Designing a nanobody against an anti-sigma factor antagonist

The target is an anti-sigma factor antagonist from Pseudonocardiaceae, or possibly one domain of it: MTTATIDAENDGGHVLLRISGEIDLANASVVQDQIFTAIDNDAVRVSIDLTDVTYLDSSGLRVLFTLAGRLKVLQMELDLVVAPVSPVRRVLEMSGFEPLAAVREG

The starting binder is a nanobody, numbered sequentially along its chain: EVQLVESGGGLVQPGGSLRLSCAASDYIPDILLIGWYRQAPGKGREFVAAIILEIFPVYADSVKGRFTISRDNSKNTVYLQMNSLRAEDTAVYYCAAVRLGPRVSRYWGQGTQVTVSS

Here is the predicted structure of the unmutated complex.
């Protein structure tokens, strides 16, 4: 069974979500719901820490694109944290995600 | 095979306007992004504007408030309305599409030149 764990912190309008595990078709909708539940309507900036995500497929990409689009509408800033040499970073680069959010190394 | 064809580039004075068009040769299923990139001489290709998941318009900070991206669903065409043009906007503008399939696929048009000069 595909599993992912999400730990959320909220500090003065800055939401940090640390995600670990795997994201695929089996859990993508649940992960998406958990992310949006953790983001308060008064948030200004959202950081998603993906350094401990070991697998992310097309379903996971759709979650990230959805997040980027919705946060732009809500006028919230988005940044992602990825491991320096990771499959997740390579997938983000191939998909053309980088213009949608700052991508930093953790 | 999807082909993207740009049109609408040209020479314009600072403060002027242009409207770029990008027509796709075929329907593009499962689109993640369709929009515009640009490349100035001696620089890398940079993002300008796109429609994400067919519904979310997004813009580079440098063009917000001046450029508007839109789509004509009946003609399979994406437009970039460029207002208040500056010399810094001079570049070759490329239409790009990213679709989700067995592999993520990226398509580029051949580009259209936009020159902003007095």
């Amino acid at each position: 069974m595909t599993t992912a764990t999400i730990d959320a912190e909220n500090d003065g309008g800055h939401v940090l979500l640390r995600i670990s595990g795997e994201i695929d078709l089996a859990n993508a909708s649940v992960v998406q719901d958990q992310i949006f539940t953790a983001i308060d309507n008064d948030a200004v900036r959202v950081s998603i820490d993906l350094t401990d995500v070991t697998y992310l497929d097309s379903s996971g990409l759709r979650v990230l694109f959805t997040l980027a689009g919705r946060l732009k509408v809500l006028q919230m800033e988005l940044d992602l944290v990825v491991a320096p040499v990771s499959p997740v970073r390579r997938v983000l680069e191939m998909s053309g995600f980088e213009p949608l959010a700052a991508v930093r190394e953790g | 095979e999807v082909q993207l064809v740009e049109s609408g580039g040209g020479l314009v004075q600072p403060g002027g306007s242009l409207r770029l068009s990008c027509a796709a040769s075929d329907y593009i299923p499962d689109i993640l992004l369709i929009g515009w990139y640009r490349q100035a001489p001696g620089k890398g290709r940079e993002f300008v504007a796109a429609i994400i998941l067919e519904i979310f318009p997004v813009y580079a900070d440098s063009v917000k408030g001046r450029f508007t991206i839109s789509r004509d669903n009946s003609k399979n065409t994406v437009y970039l309305q460029m207002n208040s043009l500056r010399a810094e906007d001079t570049a070759v503008y490329y239409c790009a599409a990213v679709r989700l399939g067995p592999r993520v696929s990226r398509y580029w048009g051949q580009g259209t030149q936009v020159t902003v000069s007095s």

All structures and binding outcomes here are computed predictions, not measurements.

Is the Val104Met mutant, changed in the binder's CDR3, predicted to bind the target worse than the starting design?

Result: Yes, worse. Valine rests against the target's Ser95, whereas the methionine mutant cannot be placed reliably. A long, flexible side chain may suit this spot less well than a compact one. The starting design remains the running best.

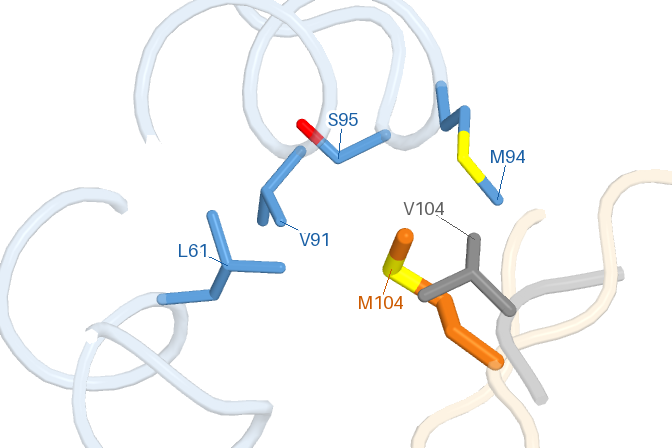
Val104Met near the target's Leu61, Val91, Met94 and Ser95, with the old side chain gray, the new one orange and target residues blue. In every panel, a dashed line is a polar contact in that particular model; some don't hold up in repeat predictions, and the text doesn't count them.

How does Val104Asn, at the same position, fare against the running best?

Result: It fares far worse in the prediction. The model finds no dependable binding arrangement to replace the one with valine against the target's Ser95. Asparagine is close to valine in size but polar, so the two mutants together suggest a need for a side chain both small and nonpolar. Val104 stays.

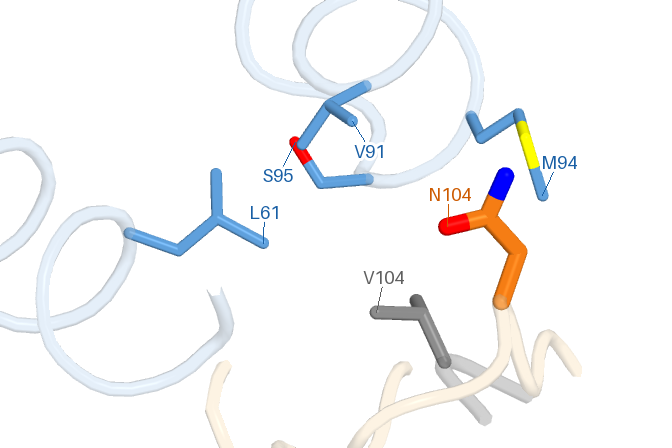
Val104Asn laid onto the earlier design's pose, near the target's Leu61, Val91, Met94 and Ser95.

With Val98Lys, also in CDR3, is predicted binding tightened or loosened?

Result: Loosened, and greatly. The binder's Val98 also lies against the target's Ser95, and with lysine the docking becomes uncertain. There may be too little room for a long side chain, or too little water around its charge. The change is dropped.

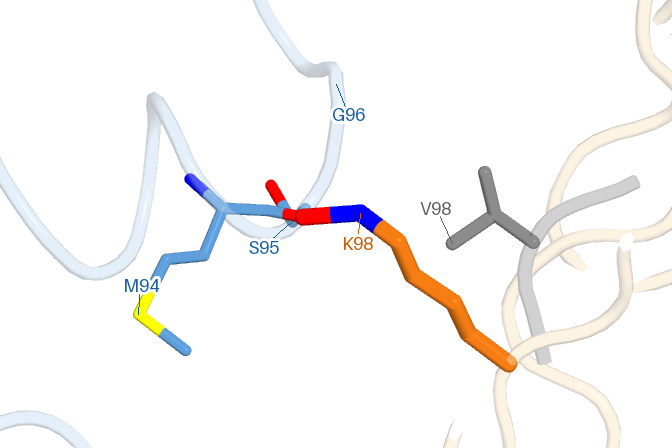
Val98Lys beside the target's Met94, Ser95 and Gly96.

Is Ile52Asn, in CDR2, expected to bind worse than the running best?

Result: Yes, far worse. Isoleucine sits against the target's Phe65 and Leu100, both hydrophobic, and the mutant has no trustworthy placement. An amide there would probably give up hydrogen bonds to water and gain little in return. Ile52 is kept.

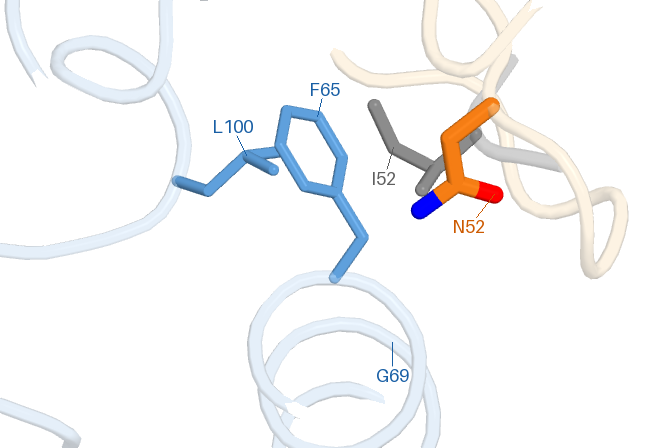
Ile52Asn with the target's Phe65, Gly69 and Leu100.

How does the CDR1 mutant Asp30Gln compare with the running best?

Result: It is predicted to fare worse. Aspartate only grazes the target's Arg62, yet with glutamine the model is unsure where the binder sits. Opposite charges attract even without close contact, so losing the negative charge is a plausible cause. Asp30 stays.

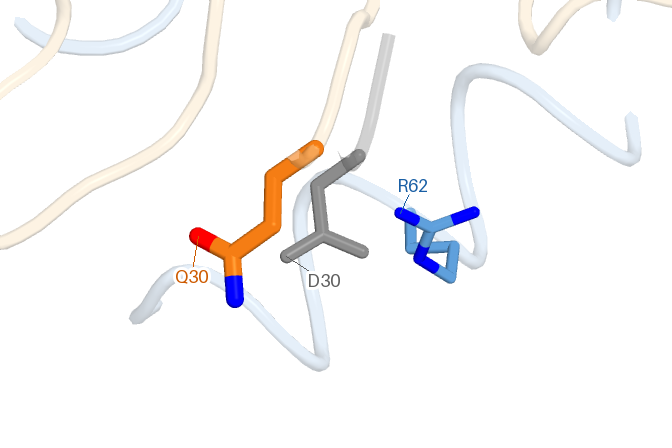
Asp30Gln near the target's Arg62.

Does Ile52Thr tighten or loosen the modelled binding?

Result: It loosens it, by the look of it, though less than asparagine does. The contacts with the target's Phe65 and Leu100 again give way to an uncertain arrangement. Threonine retains isoleucine's branching and a methyl group, which may soften the cost of being smaller and more polar. It is not adopted.

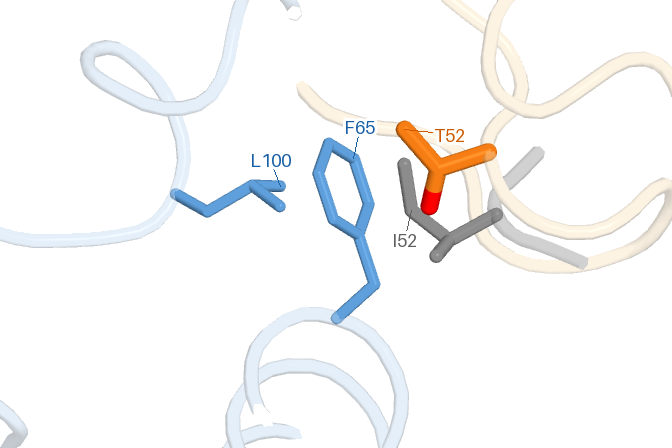
Ile52Thr next to the target's Phe65 and Leu100.

Is the Ile52Leu mutant predicted to bind worse?

Result: No, about equally. Leucine meets the same Phe65 and Leu100 of the target, and the binder's Phe56 gains contact with the target's Thr66. In this design, a hydrophobic side chain of the same size seems an adequate substitute. With no clear gain, the running best keeps isoleucine.

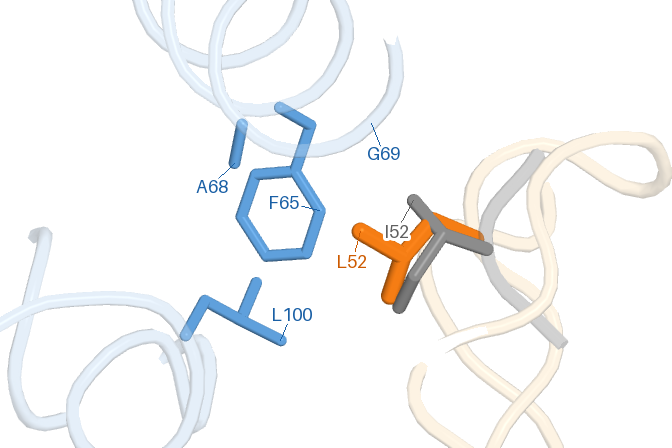
Ile52Leu among the target's Phe65, Ala68, Gly69 and Leu100.

How does Val98Gly fare against the running best?

Result: About equally, by the prediction. Glycine retains only a faint touch on the target's Ser95, while the binder's Arg106 gains a salt bridge to the target's Glu98, which may offset the loss. Set beside the lysine mutant, this suggests that position 98 tolerates lost bulk better than a long, charged group. Valine is retained.

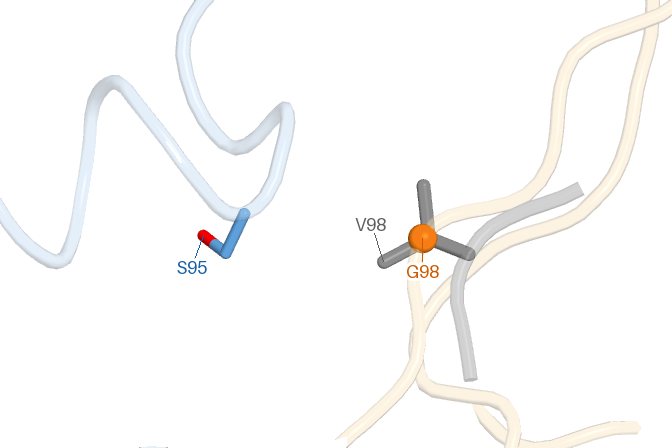
Val98Gly beside the target's Ser95.

With Phe56Trp in CDR2 and Arg106Asn in CDR3 together, is binding tightened or loosened?

Result: Greatly loosened, the model predicts. Phe56 lies along the target's helical Gly69, Arg70 and Val73, and Arg106 brushes the target from Glu93 to Gly96. The double mutant cannot be docked with any certainty. Tryptophan may be too large, or arginine's reach and charge may be missed, but the effects cannot be separated. Neither change is kept.

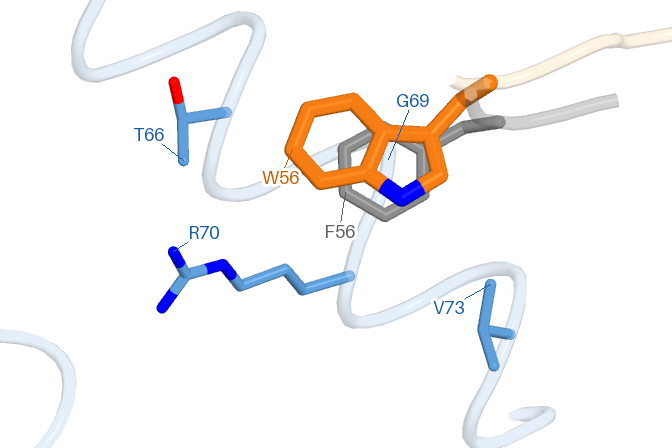
Phe56Trp with the target's Thr66, Gly69, Arg70 and Val73.

Is the mutant carrying Leu33Phe in CDR1 and Val58Trp in CDR2 expected to bind worse?

Result: No, better. Tryptophan keeps valine's contacts with the target's Lys72 and Leu100, reaches Ala68 as well, and forms a hydrogen bond to the backbone of the target's Pro99. Phe33 lightly touches the target's Ser95 and Gly96, where leucine grazed only Gly96. Meanwhile the binder's Phe56 loses contact with the target's Arg70.

A broad ring covering more nonpolar surface is a reasonable explanation, but neither change is tested alone, so the credit belongs to the pair. Both are carried forward in the new running best.

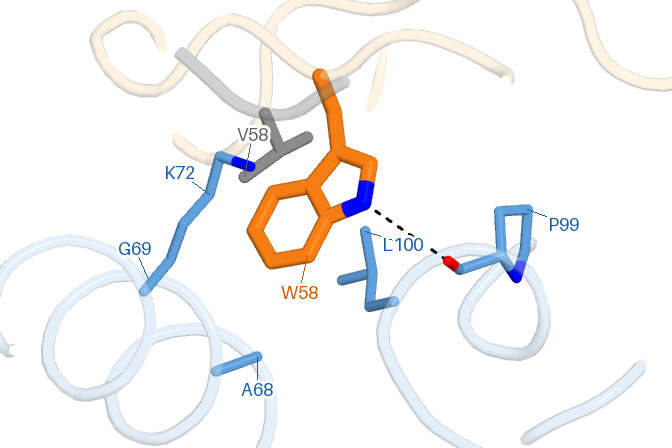
Val58Trp among the target's Ala68, Gly69, Lys72, Pro99 and Leu100.

How does Leu53Phe, in CDR2, fare against this running best?

Result: It is predicted to fare far worse. Leucine fits against the target's Phe65 and Thr66, while the phenylalanine mutant has no reliable placement. Both side chains are hydrophobic, so the size or flat shape of the ring is the likelier problem. Leu53 stays.

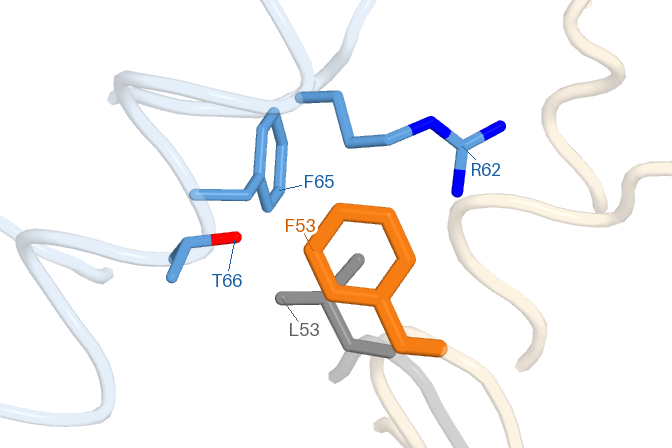
Leu53Phe facing the target's Arg62, Phe65 and Thr66.

With the CDR2 pair Ile52Thr and Leu53Ile, is the computed binding tightened or loosened?

Result: Loosened, by a wide margin. The original residues share the target's Phe65, with Ile52 also reaching the target's Leu100 and Leu53 its Thr66. The mutant's position is left in doubt. Threonine alone is unfavorable in the starting design, and shifting the branch point at 53 may add to the damage, though this pair cannot show that. Both changes are dropped.

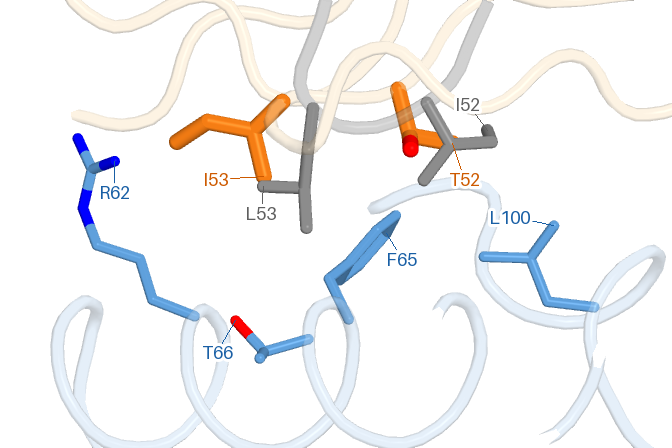
Ile52Thr and Leu53Ile with the target's Arg62, Phe65, Thr66 and Leu100.

Is Ile52Leu, now made alongside Phe33 and Trp58, predicted to bind worse than the running best?

Result: Yes, far worse. Leucine still touches the target's Phe65 and Leu100, so the contacts do not explain the drop. Perhaps the larger residues now present leave less room for a different shape at 52. A change that is neutral in one design need not be neutral in the next, and Ile52 remains.

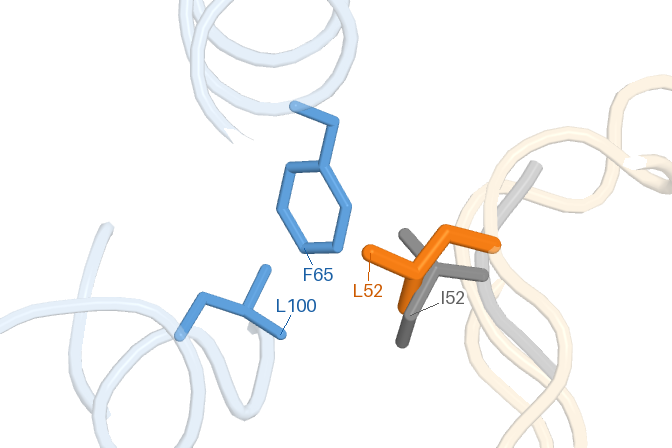
Ile52Leu against the target's Phe65 and Leu100.

How does a mutant with Leu100Tyr and Arg106His, both in the binder's CDR3, fare?

Result: Worse than the running best, according to the model. Tyrosine keeps leucine's contacts with the target's Ser58 and Arg62 and adds a hydrogen bond to Arg62. Histidine settles against the target's Met94 and hydrogen-bonds to its backbone, where arginine made only glancing contact.

However, the binder's Asp30 loses the salt bridge it makes with Arg62 in the running best, and its Val104 comes away from the target's Ser95. These losses may outweigh the new bonds. Neither change can be singled out, and neither is kept.

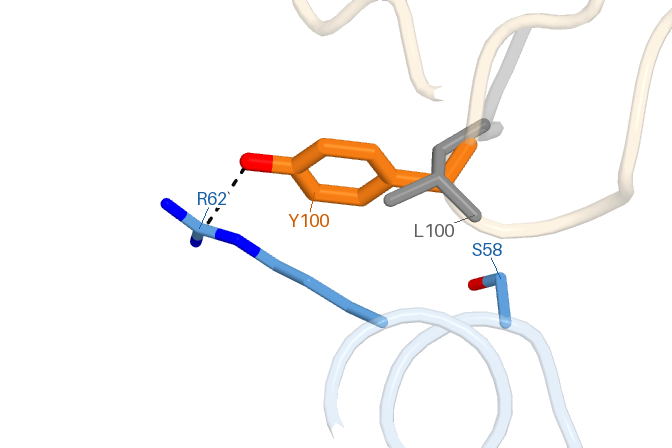
Leu100Tyr beside the target's Ser58 and Arg62.

Does Leu32Phe, in CDR1, tighten or loosen predicted binding?

Result: It appears to loosen it. Leucine touches the target's Leu61 and Phe65, but phenylalanine holds only Phe65, and the salt bridge from the binder's Asp30 to the target's Arg62 is again lost. The ring may nudge the loop out of place. Leu32 stays.

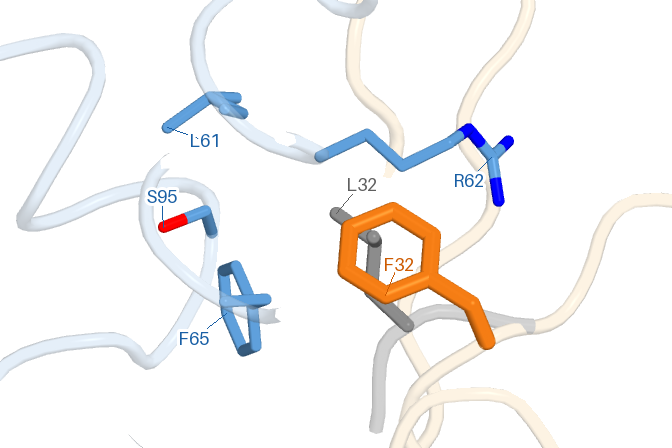
Leu32Phe near the target's Leu61, Arg62, Phe65 and Ser95.

Is the Ile52Asp mutant expected to bind worse?

Result: Yes, worse. The binder adopts a different pose, in which residue 52 leaves the target's Phe65 and Leu100, lies against its Ser58 and forms a salt bridge with its Arg62. The charge probably cannot be accommodated on the hydrophobic patch, and the new pairing does not seem to make up for leaving it. The running best is unchanged.

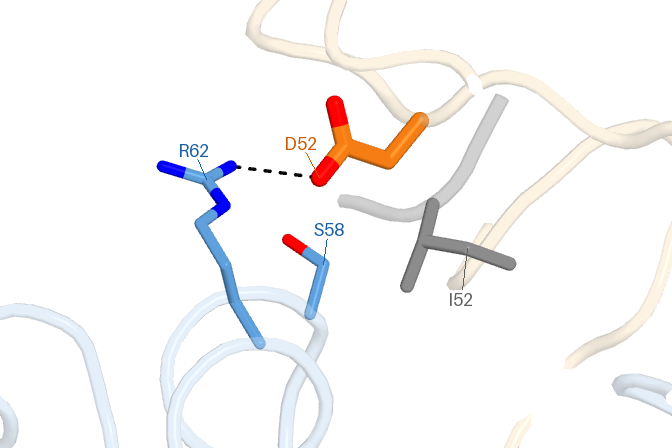
Ile52Asp with the target's Ser58 and Arg62, the old binder laid onto the new pose.

How does Pro57Tyr, in CDR2, compare with the running best?

Result: It fares better in the prediction. Proline has no consistent contact with the target, and tyrosine only skims the target's Lys72, but the binder's neighboring Trp58 gains contact with the target's Gly69. The benefit may therefore be indirect: removing proline's backbone constraint could let the loop seat more closely. This mutant becomes the running best.

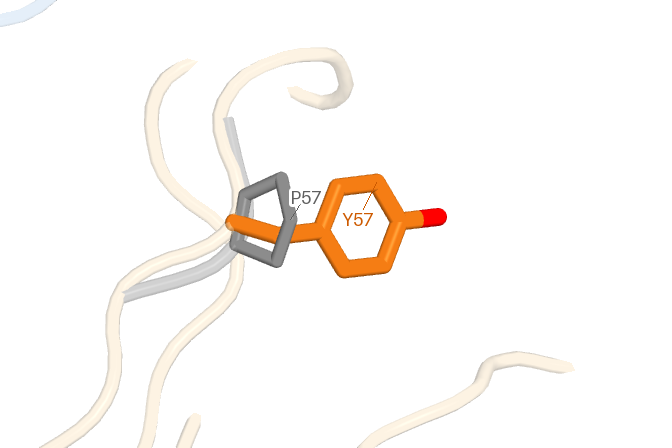
Pro57Tyr, with no target residue close enough to be drawn.

With Gly101Asp in CDR3, is the modelled binding tightened or loosened?

Result: Sharply loosened. Glycine's backbone forms a hydrogen bond with the target's Ser58, whereas aspartate loses that bond and hardly meets the serine. Having no side chain, glycine may allow a close approach or a backbone turn that aspartate cannot match. Gly101 is kept.

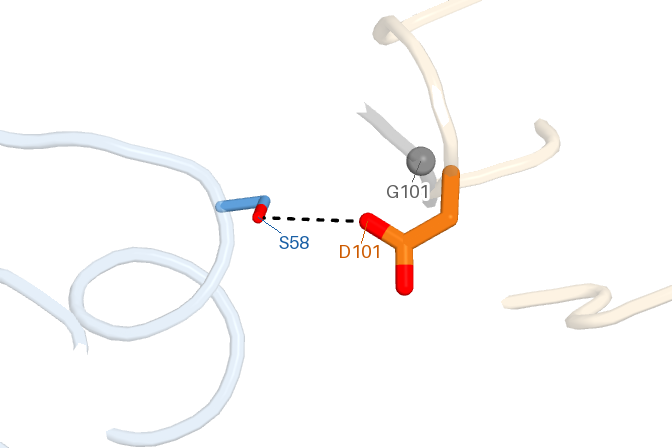
Gly101Asp next to the target's Ser58.

Is Trp58Phe, in CDR2, predicted to bind worse than the running best?

Result: No, better. Phenylalanine keeps tryptophan's contacts with the target's Ala68, Gly69, Lys72 and Leu100, and gives up the hydrogen bond to the backbone of the target's Pro99. That bond is apparently dispensable, and the smaller ring may fit the same surface more easily. The change is carried forward.

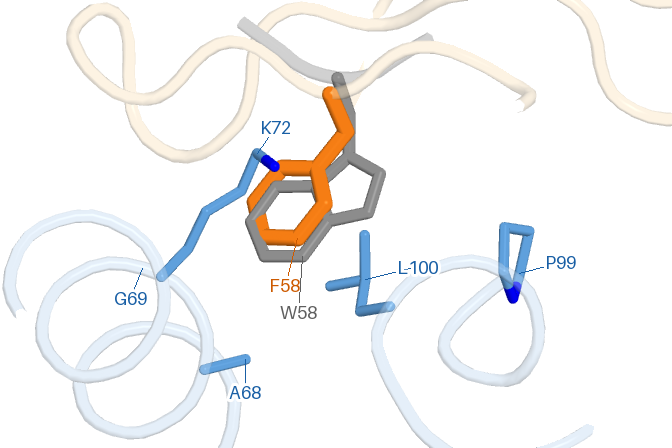
Trp58Phe among the target's Ala68, Gly69, Lys72, Pro99 and Leu100.

This mutant is the overall best. It differs from the start by Leu33Phe, Pro57Tyr and Val58Phe, is predicted to bind far better, and has a confidently modelled interface.

Its sequence is: EVQLVESGGGLVQPGGSLRLSCAASDYIPDILFIGWYRQAPGKGREFVAAIILEIFYFYADSVKGRFTISRDNSKNTVYLQMNSLRAEDTAVYYCAAVRLGPRVSRYWGQGTQVTVSS

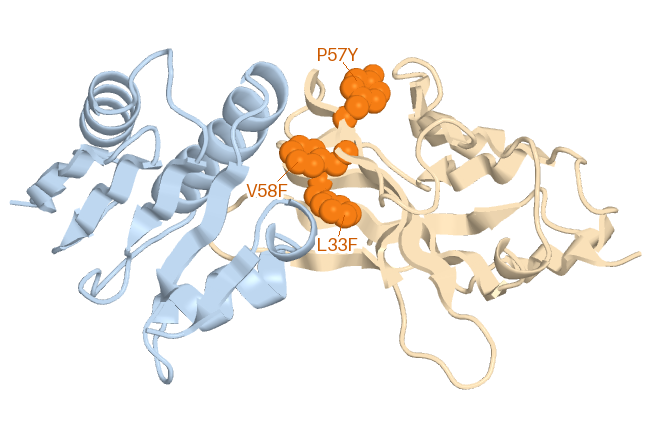
The whole final complex, with the target pale blue, the binder pale orange and the side chains that differ from the start as orange spheres.

The predictions favor a binder that covers the target's largely helical face with well-fitted hydrophobic side chains. Around the target's Phe65, they prefer the binder's Leu32, Ile52 and Leu53. Further along, the binder's Phe56 lies on Gly69, Arg70 and Val73, and its framework Phe47 meets Pro99. At binder position 58, facing the target's Ala68, Gly69, Lys72 and Leu100, they favor phenylalanine over tryptophan, with tyrosine in place of proline at 57. Phe33 belongs to the best design, though its own contribution is unknown.

In CDR3, the predictions favor compact, nonpolar residues beside the target's Ser95: valine at 104, and valine or glycine at 98. The binder's Leu100 lies against the target's Ser58 and Arg62, and Gly101 supplies a backbone hydrogen bond to that serine. The binder's Arg106 ends up hydrogen-bonded to the backbone of the target's Glu93 and Met94. A negative charge at binder position 30 also looks useful, although its salt bridge to Arg62 is not among the final contacts.

On the binder, the predictions argue against polar or charged residues at 52, phenylalanine at 32 or 53, lysine at 98, aspartate at 101, and methionine or asparagine at 104. Even leucine at 52 is risky once other positions have changed. Overall, they favor a close fit over extra hydrogen bonds or salt bridges gained at the cost of existing contacts.